Designing a minibinder against a bacterial GxxExxY protein

The binder covered a surface of the bacterial GxxExxY protein made up of a helix and an adjoining stretch of strand and loop. Nonpolar side chains lay along both parts, with charged groups among them. The starting design was a 64-residue minibinder that set two helices against this surface. All structures here were modeled, and every effect on binding is a prediction drawn from them rather than a measurement.

Target sequence: MCNNEDHDLSWRVIGLAIEVHRQLGPGLLERVYEECLCYELQQAGIPFLRQSRLPLRYKATELNCGFLIDLVIDNSLIVEIKSVDQILPVHEAQLLTHLRLSRIPLGLLMNFNTAVLKDGIRRRRV

Starting binder sequence: MKKLTREEQIEGYEEALEDIKKRAKEYLEEYKNGEVTKEEYENFLIGYDEESGQIKEFLKILRQ

Computed backbone of the complex, before any changes:
Amino acid sequence: MCNNEDHDLSWRVIGLAIEVHRQLGPGLLERVYEECLCYELQQAGIPFLRQSRLPLRYKATELNCGFLIDLVIDNSLIVEIKSVDQILPVHEAQLLTHLRLSRIPLGLLMNFNTAVLKDGIRRRRV
Amino acid sequence: MKKLTREEQIEGYEEALEDIKKRAKEYLEEYKNGEVTKEEYENFLIGYDEESGQIKEFLKILRQ
């Protein structure tokens, strides 16, 4: 029997997002899905950071105007939440930037404005 | 997240820019093959220009 075996964190997080989507359905603001997913992460005991800023150095300081990441989960997974008609290539480009600058190699775009959440998930690895 | 040195930040933004260029090349082929409409391609170019432009400005700051 394996309790801590090699389950992928991304599968666990996708399962929580599916639960959020099942409860709420499509068509709400991104912030609503983000708050509900964060609630589910907390209940599952999964650590995360919200709204993390990517680094941008100027002389001896870091600027406060760099790109902003929706969720960094367990320092190992980035999640970007969308509620749009269609994920566009610009959304994918933004995720890649987040992965490179955070040094986190795996990310998920999650578009909750879909009939089936799995159809709204894009996975990127760097 | 780990703190990155200035040089690591430069490398990260350079790598991000190369990833974006690669994706743009793939999307151009999709457009040429008729898989993407002209409007969809033009909207992609706007987003590409915005993201890559921002990265280039950040690199300019870092390389001072």

Each variant was made from, and compared with, the best design up to that point, called the parent sequence. Replacements were always in the binder, and the residues they touched were the target's.

The first variant was Tyr13→Arg + Gln54→Tyr. Tyr13 had hydrogen-bonded to the backbone of the target's Pro55 and rested against Leu101, while Gln54 had touched Phe67. The variant was expected to be a weaker binder. It could not be placed reliably on the target, so its contacts were unknown. A charge beside Leu101 may have been unfavorable, but either replacement could have been responsible.

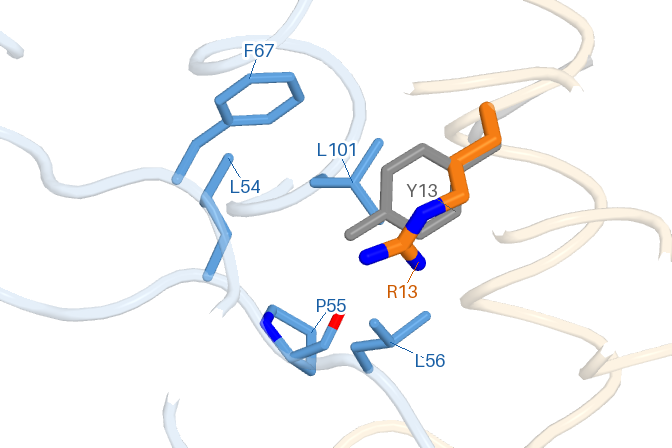
Tyr13→Arg overlaid on the parent's pose, with the old side chain gray, the new one orange, and target residues including Pro55 and Leu101 blue. These views use one predicted model apiece and draw its polar contacts as dashes; the description keeps to bonds found in a majority of the models.

In Arg23→Glu + Ile61→Tyr, the arginine had made no consistent contact and the isoleucine had lain against the target's Tyr58. A much weaker binder was expected. No dependable pose emerged to show whether the reversed charge or the larger ring mattered more.

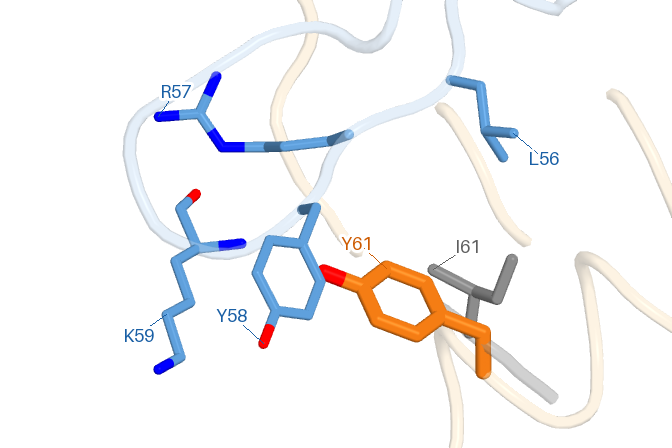
Ile61→Tyr overlaid on the parent's pose, near target Arg57 and Tyr58.

Arg6→Lys changed a residue that only grazed the target's Arg57. This variant was expected to bind more weakly, and its position on the target was uncertain. The positive charge was preserved, and so slight a contact did not explain the result.

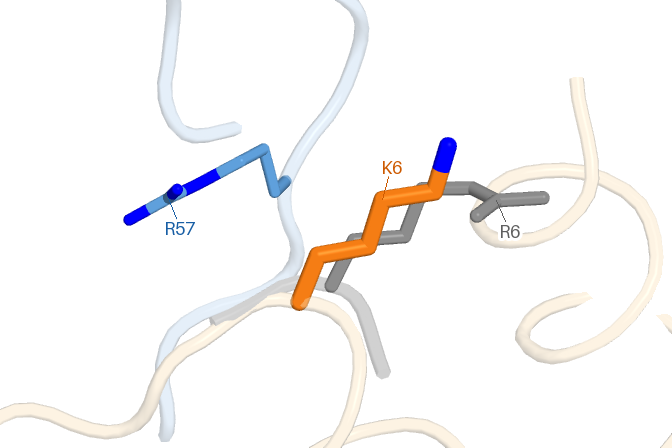
Arg6→Lys beside target Arg57.

Tyr13→Glu replaced, on its own, the ring that met the target's Pro55 backbone and Leu101. The expectation was a far weaker binder, with no trustworthy pose. A carboxylate is costly to remove from water and offers little to a leucine, so this site probably needed nonpolar surface.

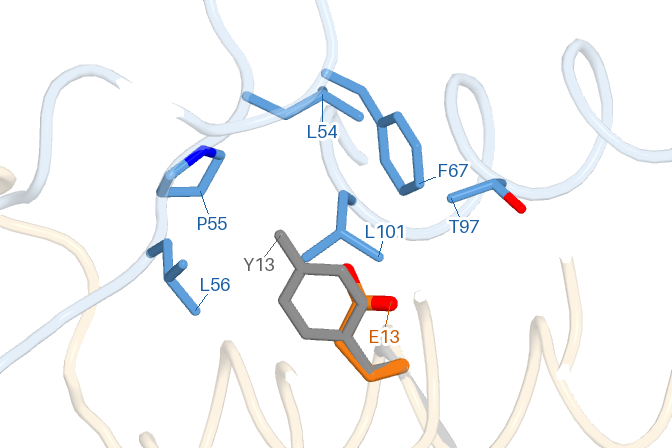
Tyr13→Glu overlaid on the parent's pose, among target Pro55, Leu56 and Leu101.

Next came Leu4→Ile + Arg23→Glu. Leu4 had touched the target's Pro55, Leu101 and Arg103, whereas Arg23 had lacked a regular partner. The pair was expected to make a much weaker binder, and its docking was unresolved. Glu23 had now appeared in two poor variants, which cast suspicion on it, although it was never tested alone.

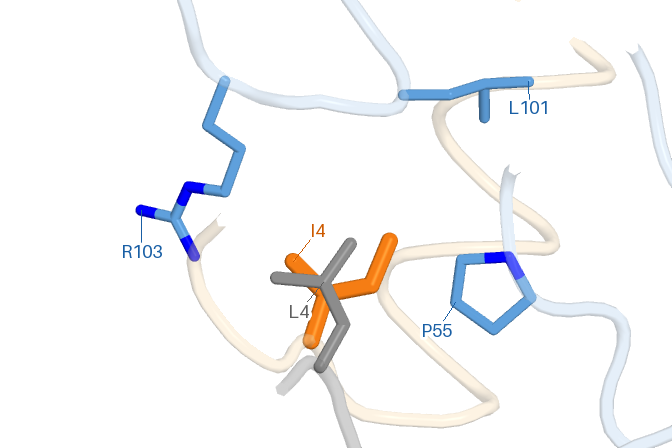
Leu4→Ile with target Pro55, Leu101 and Arg103.

Glu15→Asp + Ile61→Pro altered a salt bridge to the target's Arg100 and a contact with Tyr58. This variant was expected to be a much weaker binder and had no reliable placement. Aspartate has a shorter reach than glutamate, and proline disrupts helical hydrogen bonding, so both were plausible causes.

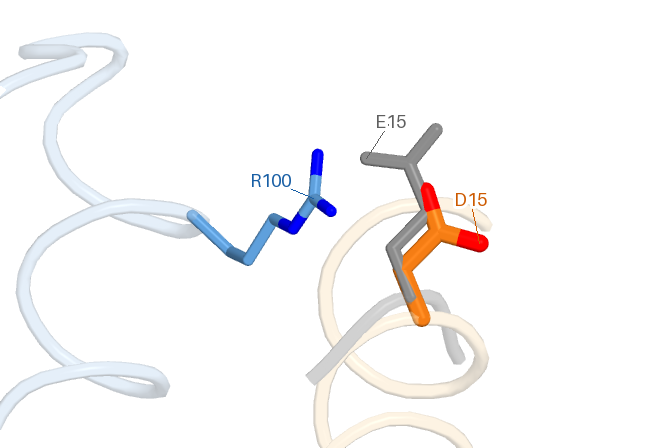
Glu15→Asp overlaid on the parent's pose, beside target Arg100.

Glu51→Arg replaced a residue that lay against the target's Phe67 and Gln94 and hydrogen-bonded to Thr97. Binding was expected to be far weaker, and the modeling settled on no convincing arrangement. Arginine was perhaps too long for the site, and its side chain could not accept a hydrogen bond from the threonine.

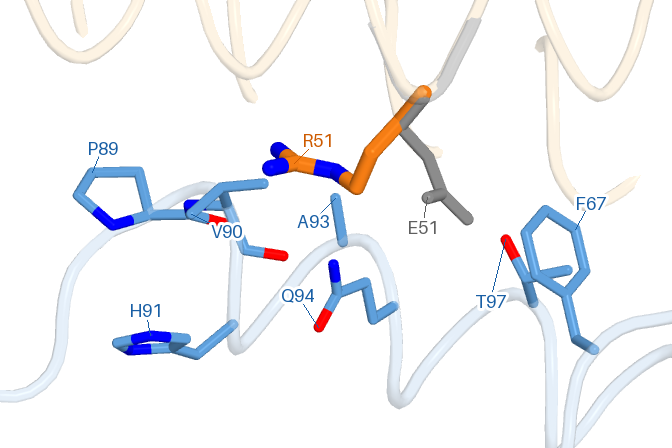
Glu51→Arg overlaid on the parent's pose, near target Phe67, Gln94 and Thr97.

Gly12→Ala + Glu51→Arg changed the same contacts with the target's Phe67, Gln94 and Thr97, along with a glycine that just brushed Arg100 and Leu101. A weaker binder than the parent sequence was expected, again without a secure pose. The drop was smaller than with Arg51 alone, hinting that Ala12 helped.

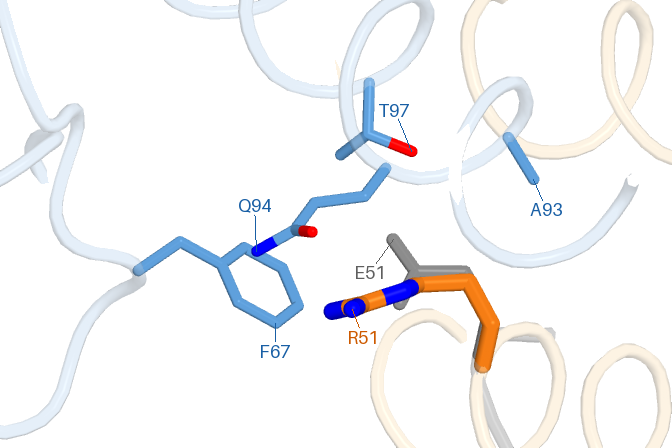
Glu51→Arg with target Phe67, Ala93, Gln94 and Thr97.

In Ala16→Glu + Ile55→Thr, the alanine had sat against the target's Thr97 and the isoleucine against Phe67. The result was expected to be a much weaker binder, and its contacts could not be established. Glutamate may have crowded a tight spot between helices, or threonine may have offered the aromatic ring too little nonpolar surface.

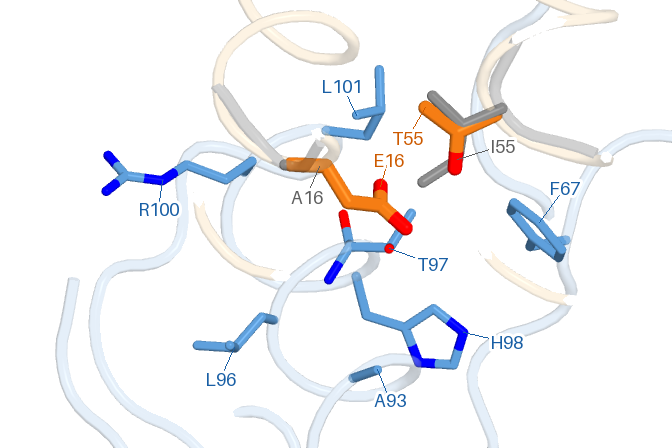
Ala16→Glu + Ile55→Thr overlaid on the parent's pose, near target Phe67, Thr97 and Arg100.

Arg23→Ile changed only the arginine that had no lasting contact with the target. This variant was expected to be a stronger binder and became the parent sequence. Ile23 rested against the target's Glu92 and Ala93, and the binder's Asp19 gained contact with Arg100, while contacts near the binder's N-terminus shifted. A compact nonpolar group probably covered this part of the target helix better than a flexible, charged one.

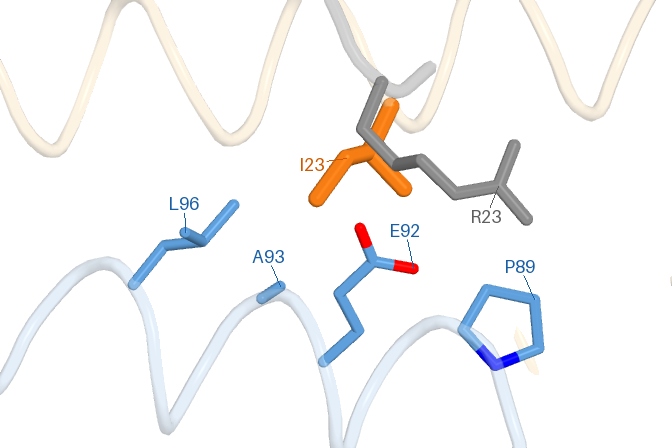
Arg23→Ile with target Pro89, Glu92, Ala93 and Leu96.

The following variant was Gly12→Ala + Gln54→Lys. Gly12 had been in marginal contact with the target's Arg100, Leu101 and Arg103, and Gln54 had touched Phe67. A stronger binder was expected, and both replacements were carried forward. Ala12 now met Leu101 and Lys54 stayed against Phe67, although the binder's Glu8 and Gln9 each lost a hydrogen bond. The added methyl group may have filled a gap and steadied the helix, consistent with the earlier hint, but the lysine could also have contributed.

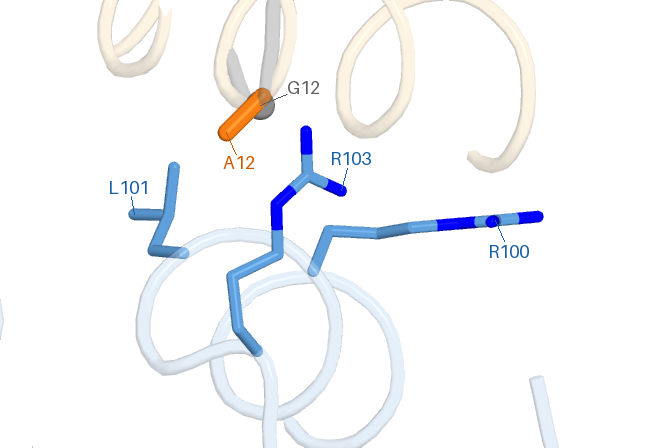
Gly12→Ala with target Arg100, Leu101 and Arg103.

Glu15→Asp + Glu51→Ala shortened two side chains. Glu15 by now formed salt bridges with the target's Arg100 and Arg103, and Glu51 still met Phe67, Gln94 and Thr97. The variant was expected to be a far weaker binder. Asp15 touched Arg100 but made neither salt bridge, and Ala51 kept only a faint contact with Phe67. Both seemed too short to reach their partners properly, though their separate costs were unknown.

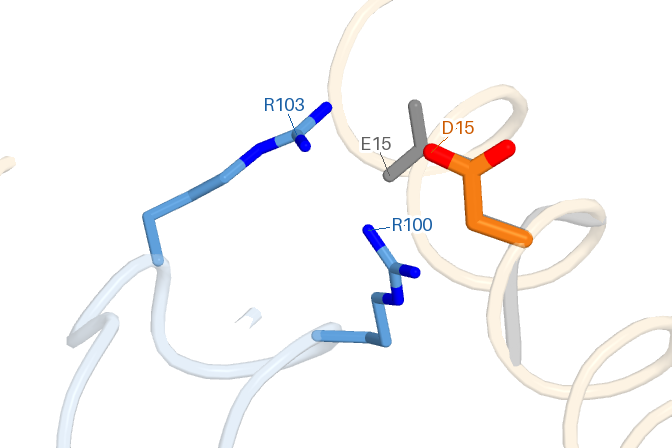
Glu15→Asp with target Arg100 and Arg103.

In Gly47→Ala + Glu51→Gln, the glycine had scarcely reached the target's Val90, and the glutamate had lain against Phe67 and Gln94 while bonding to Thr97. Expected to be a stronger binder, this variant became the new parent sequence. Ala47 made full contact with Val90. Gln51 left Phe67, touched Ala93 and Gln94, kept the Thr97 hydrogen bond and added one to the Ala93 backbone. A neutral amide is easier to bury than a carboxylate and can donate to a backbone carbonyl, but the gain may equally have come from the alanine.

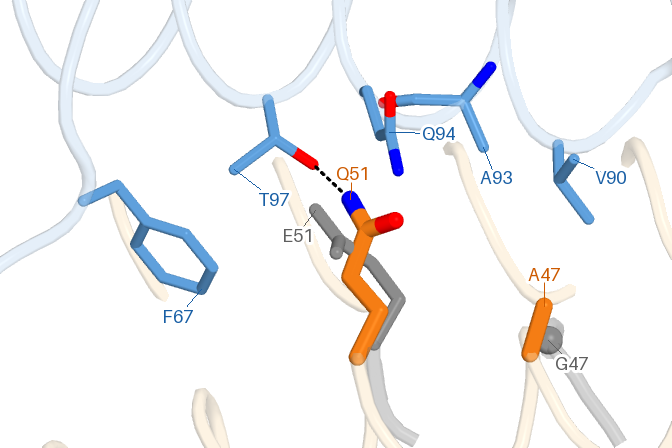
Gly47→Ala + Glu51→Gln with target Val90, Ala93, Gln94 and Thr97.

Phe58→Tyr added a hydroxyl to a ring lying against the target's Leu56, Cys65, Gly66 and Phe67. The variant was expected to be a comparable binder, so the parent sequence stayed. Tyr58 kept all these contacts and hydrogen-bonded to the Cys65 backbone. The new bond may only have repaid the cost of taking those polar groups out of water.

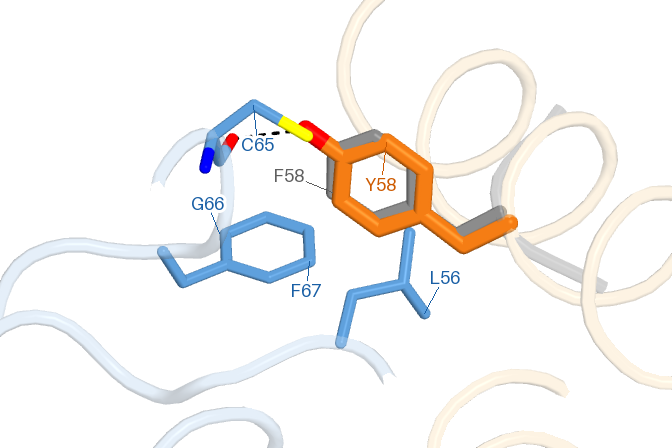
Phe58→Tyr with target Leu56, Cys65, Gly66 and Phe67.

Tyr13→Leu + Gln51→Met replaced two hydrogen-bonding residues. Tyr13 had bonded to the target's Pro55 backbone and touched Leu101; Gln51 had bonded to Ala93 and Thr97 and touched Gln94. About equal binding was expected, and the pair was not kept. The hydrogen bonds disappeared, but Leu13 still met Leu101 and Met51 met Ala93 and Gln94. The binder's Phe58 also traded Gly66 and Phe67 for Leu63. Uncharged side chains of suitable size could apparently do without these bonds, unless one replacement offset the other.

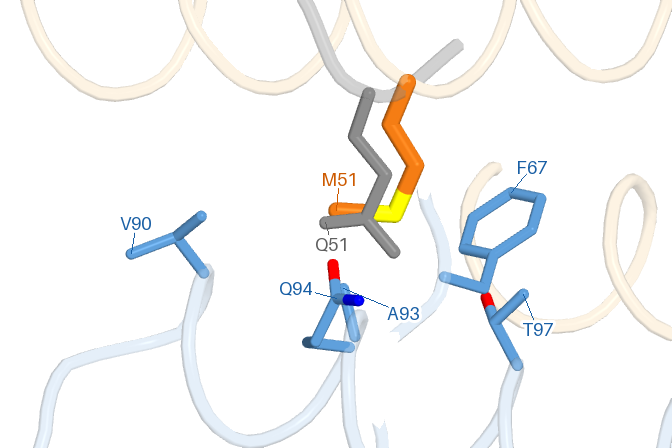
Gln51→Met with target Ala93, Gln94 and Thr97.

With Arg6→Ile + Ile23→Leu, the arginine had only skimmed the target's Arg57, while Ile23 had covered Pro89, Glu92 and Ala93. A weaker binder was expected. Ile6 settled against Arg57, and Leu23 kept Glu92 and Ala93 but exchanged Pro89 for Leu96. Leucine's different branching may have fitted less well. However, lysine at position 6 had also fared poorly, so Arg6 may have mattered in a way the contacts did not reveal.

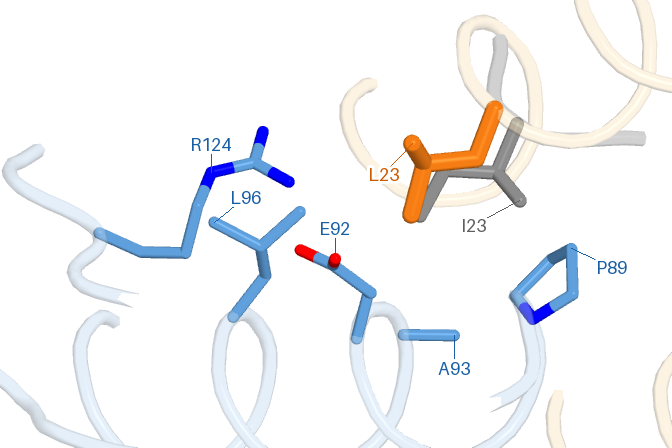
Ile23→Leu with target Pro89, Glu92, Ala93 and Leu96.

Phe44→Met + Phe58→Ile exchanged two aromatic rings, the first against the target's Pro89 and Val90, the second against Leu56, Cys65, Gly66 and Phe67. The variant was expected to be a much weaker binder. Met44 kept its neighbors and added Leu88, while Ile58 lost Cys65 and Gly66. A flat ring probably covered that loop better, as tyrosine had also done, though the more flexible methionine may have shared the blame.

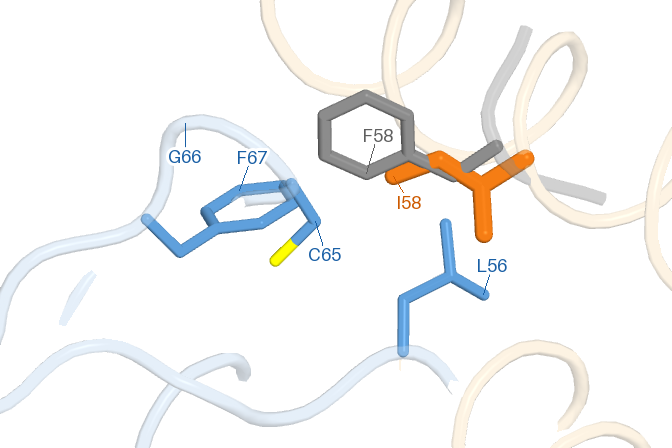
Phe58→Ile with target Leu56, Cys65, Gly66 and Phe67.

In Gln51→Tyr + Lys54→Met, the glutamine had engaged the target's Ala93, Gln94 and Thr97, and the lysine had rested on Phe67. Far weaker binding was expected. Tyr51 kept Gln94 and the Thr97 hydrogen bond and reached Phe67 and Val90, but lost Ala93. Met54 remained on Phe67, and the binder's Glu15 lost its salt bridge to Arg103. The rigid ring may have shifted the binder, although the lost lysine charge could also have mattered.

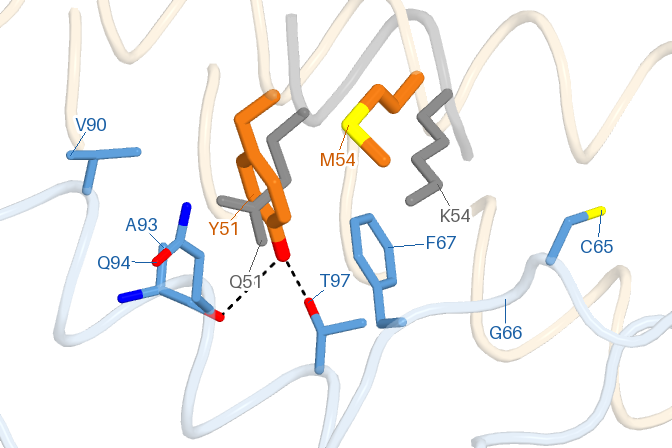
Gln51→Tyr + Lys54→Met with target Phe67, Val90, Ala93, Gln94 and Thr97.

The best design overall carried Gly12→Ala + Arg23→Ile + Gly47→Ala + Glu51→Gln + Gln54→Lys. It was expected to be a much stronger binder than the starting design, and its interface was modeled with confidence.

Final binder sequence: MKKLTREEQIEAYEEALEDIKKIAKEYLEEYKNGEVTKEEYENFLIAYDEQSGKIKEFLKILRQ

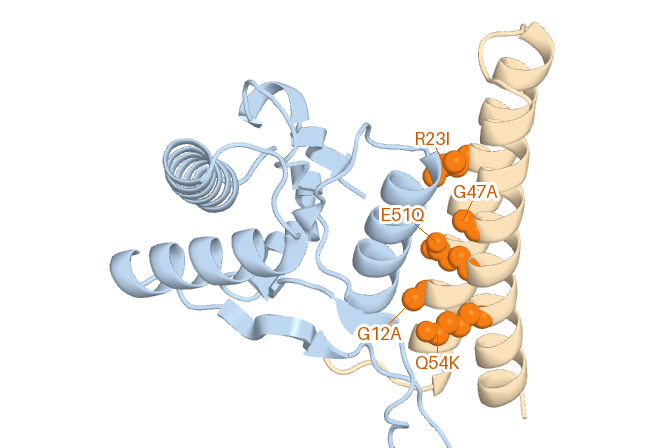
The final complex, with the target pale blue, the binder pale orange, and side chains that differ from the start as orange spheres.

Along the target's helix, the predictions favored close nonpolar coverage: binder Ile23 over Pro89, Glu92 and Ala93, and small alanines at 12, 16 and 47 against Leu101, Thr97 and Val90. Binder position 13 suited tyrosine or leucine beside the target's Leu101. Position 51 suited a medium-length, uncharged side chain, glutamine or methionine, against the target's Ala93 and Gln94. The binder's Glu15 and Asp19 supplied negative charge to the target's Arg100, with Glu15 also reaching Arg103.

On the target's strand and loop, the predictions favored an aromatic ring at binder position 58, with Lys54 and Ile55 alongside it on the target's Phe67. They also supported keeping the binder's Arg6 and, less certainly, Phe44. The clearest things to avoid were glutamate at binder position 13 and arginine at 51. Glutamate at 16 or 23, aspartate at 15, alanine or tyrosine at 51, isoleucine at 58 and proline at 61 were disfavored too, though only in paired replacements. Overall, side chains that fitted the surface seemed to count for more in predicted binding than an extra hydrogen bond did.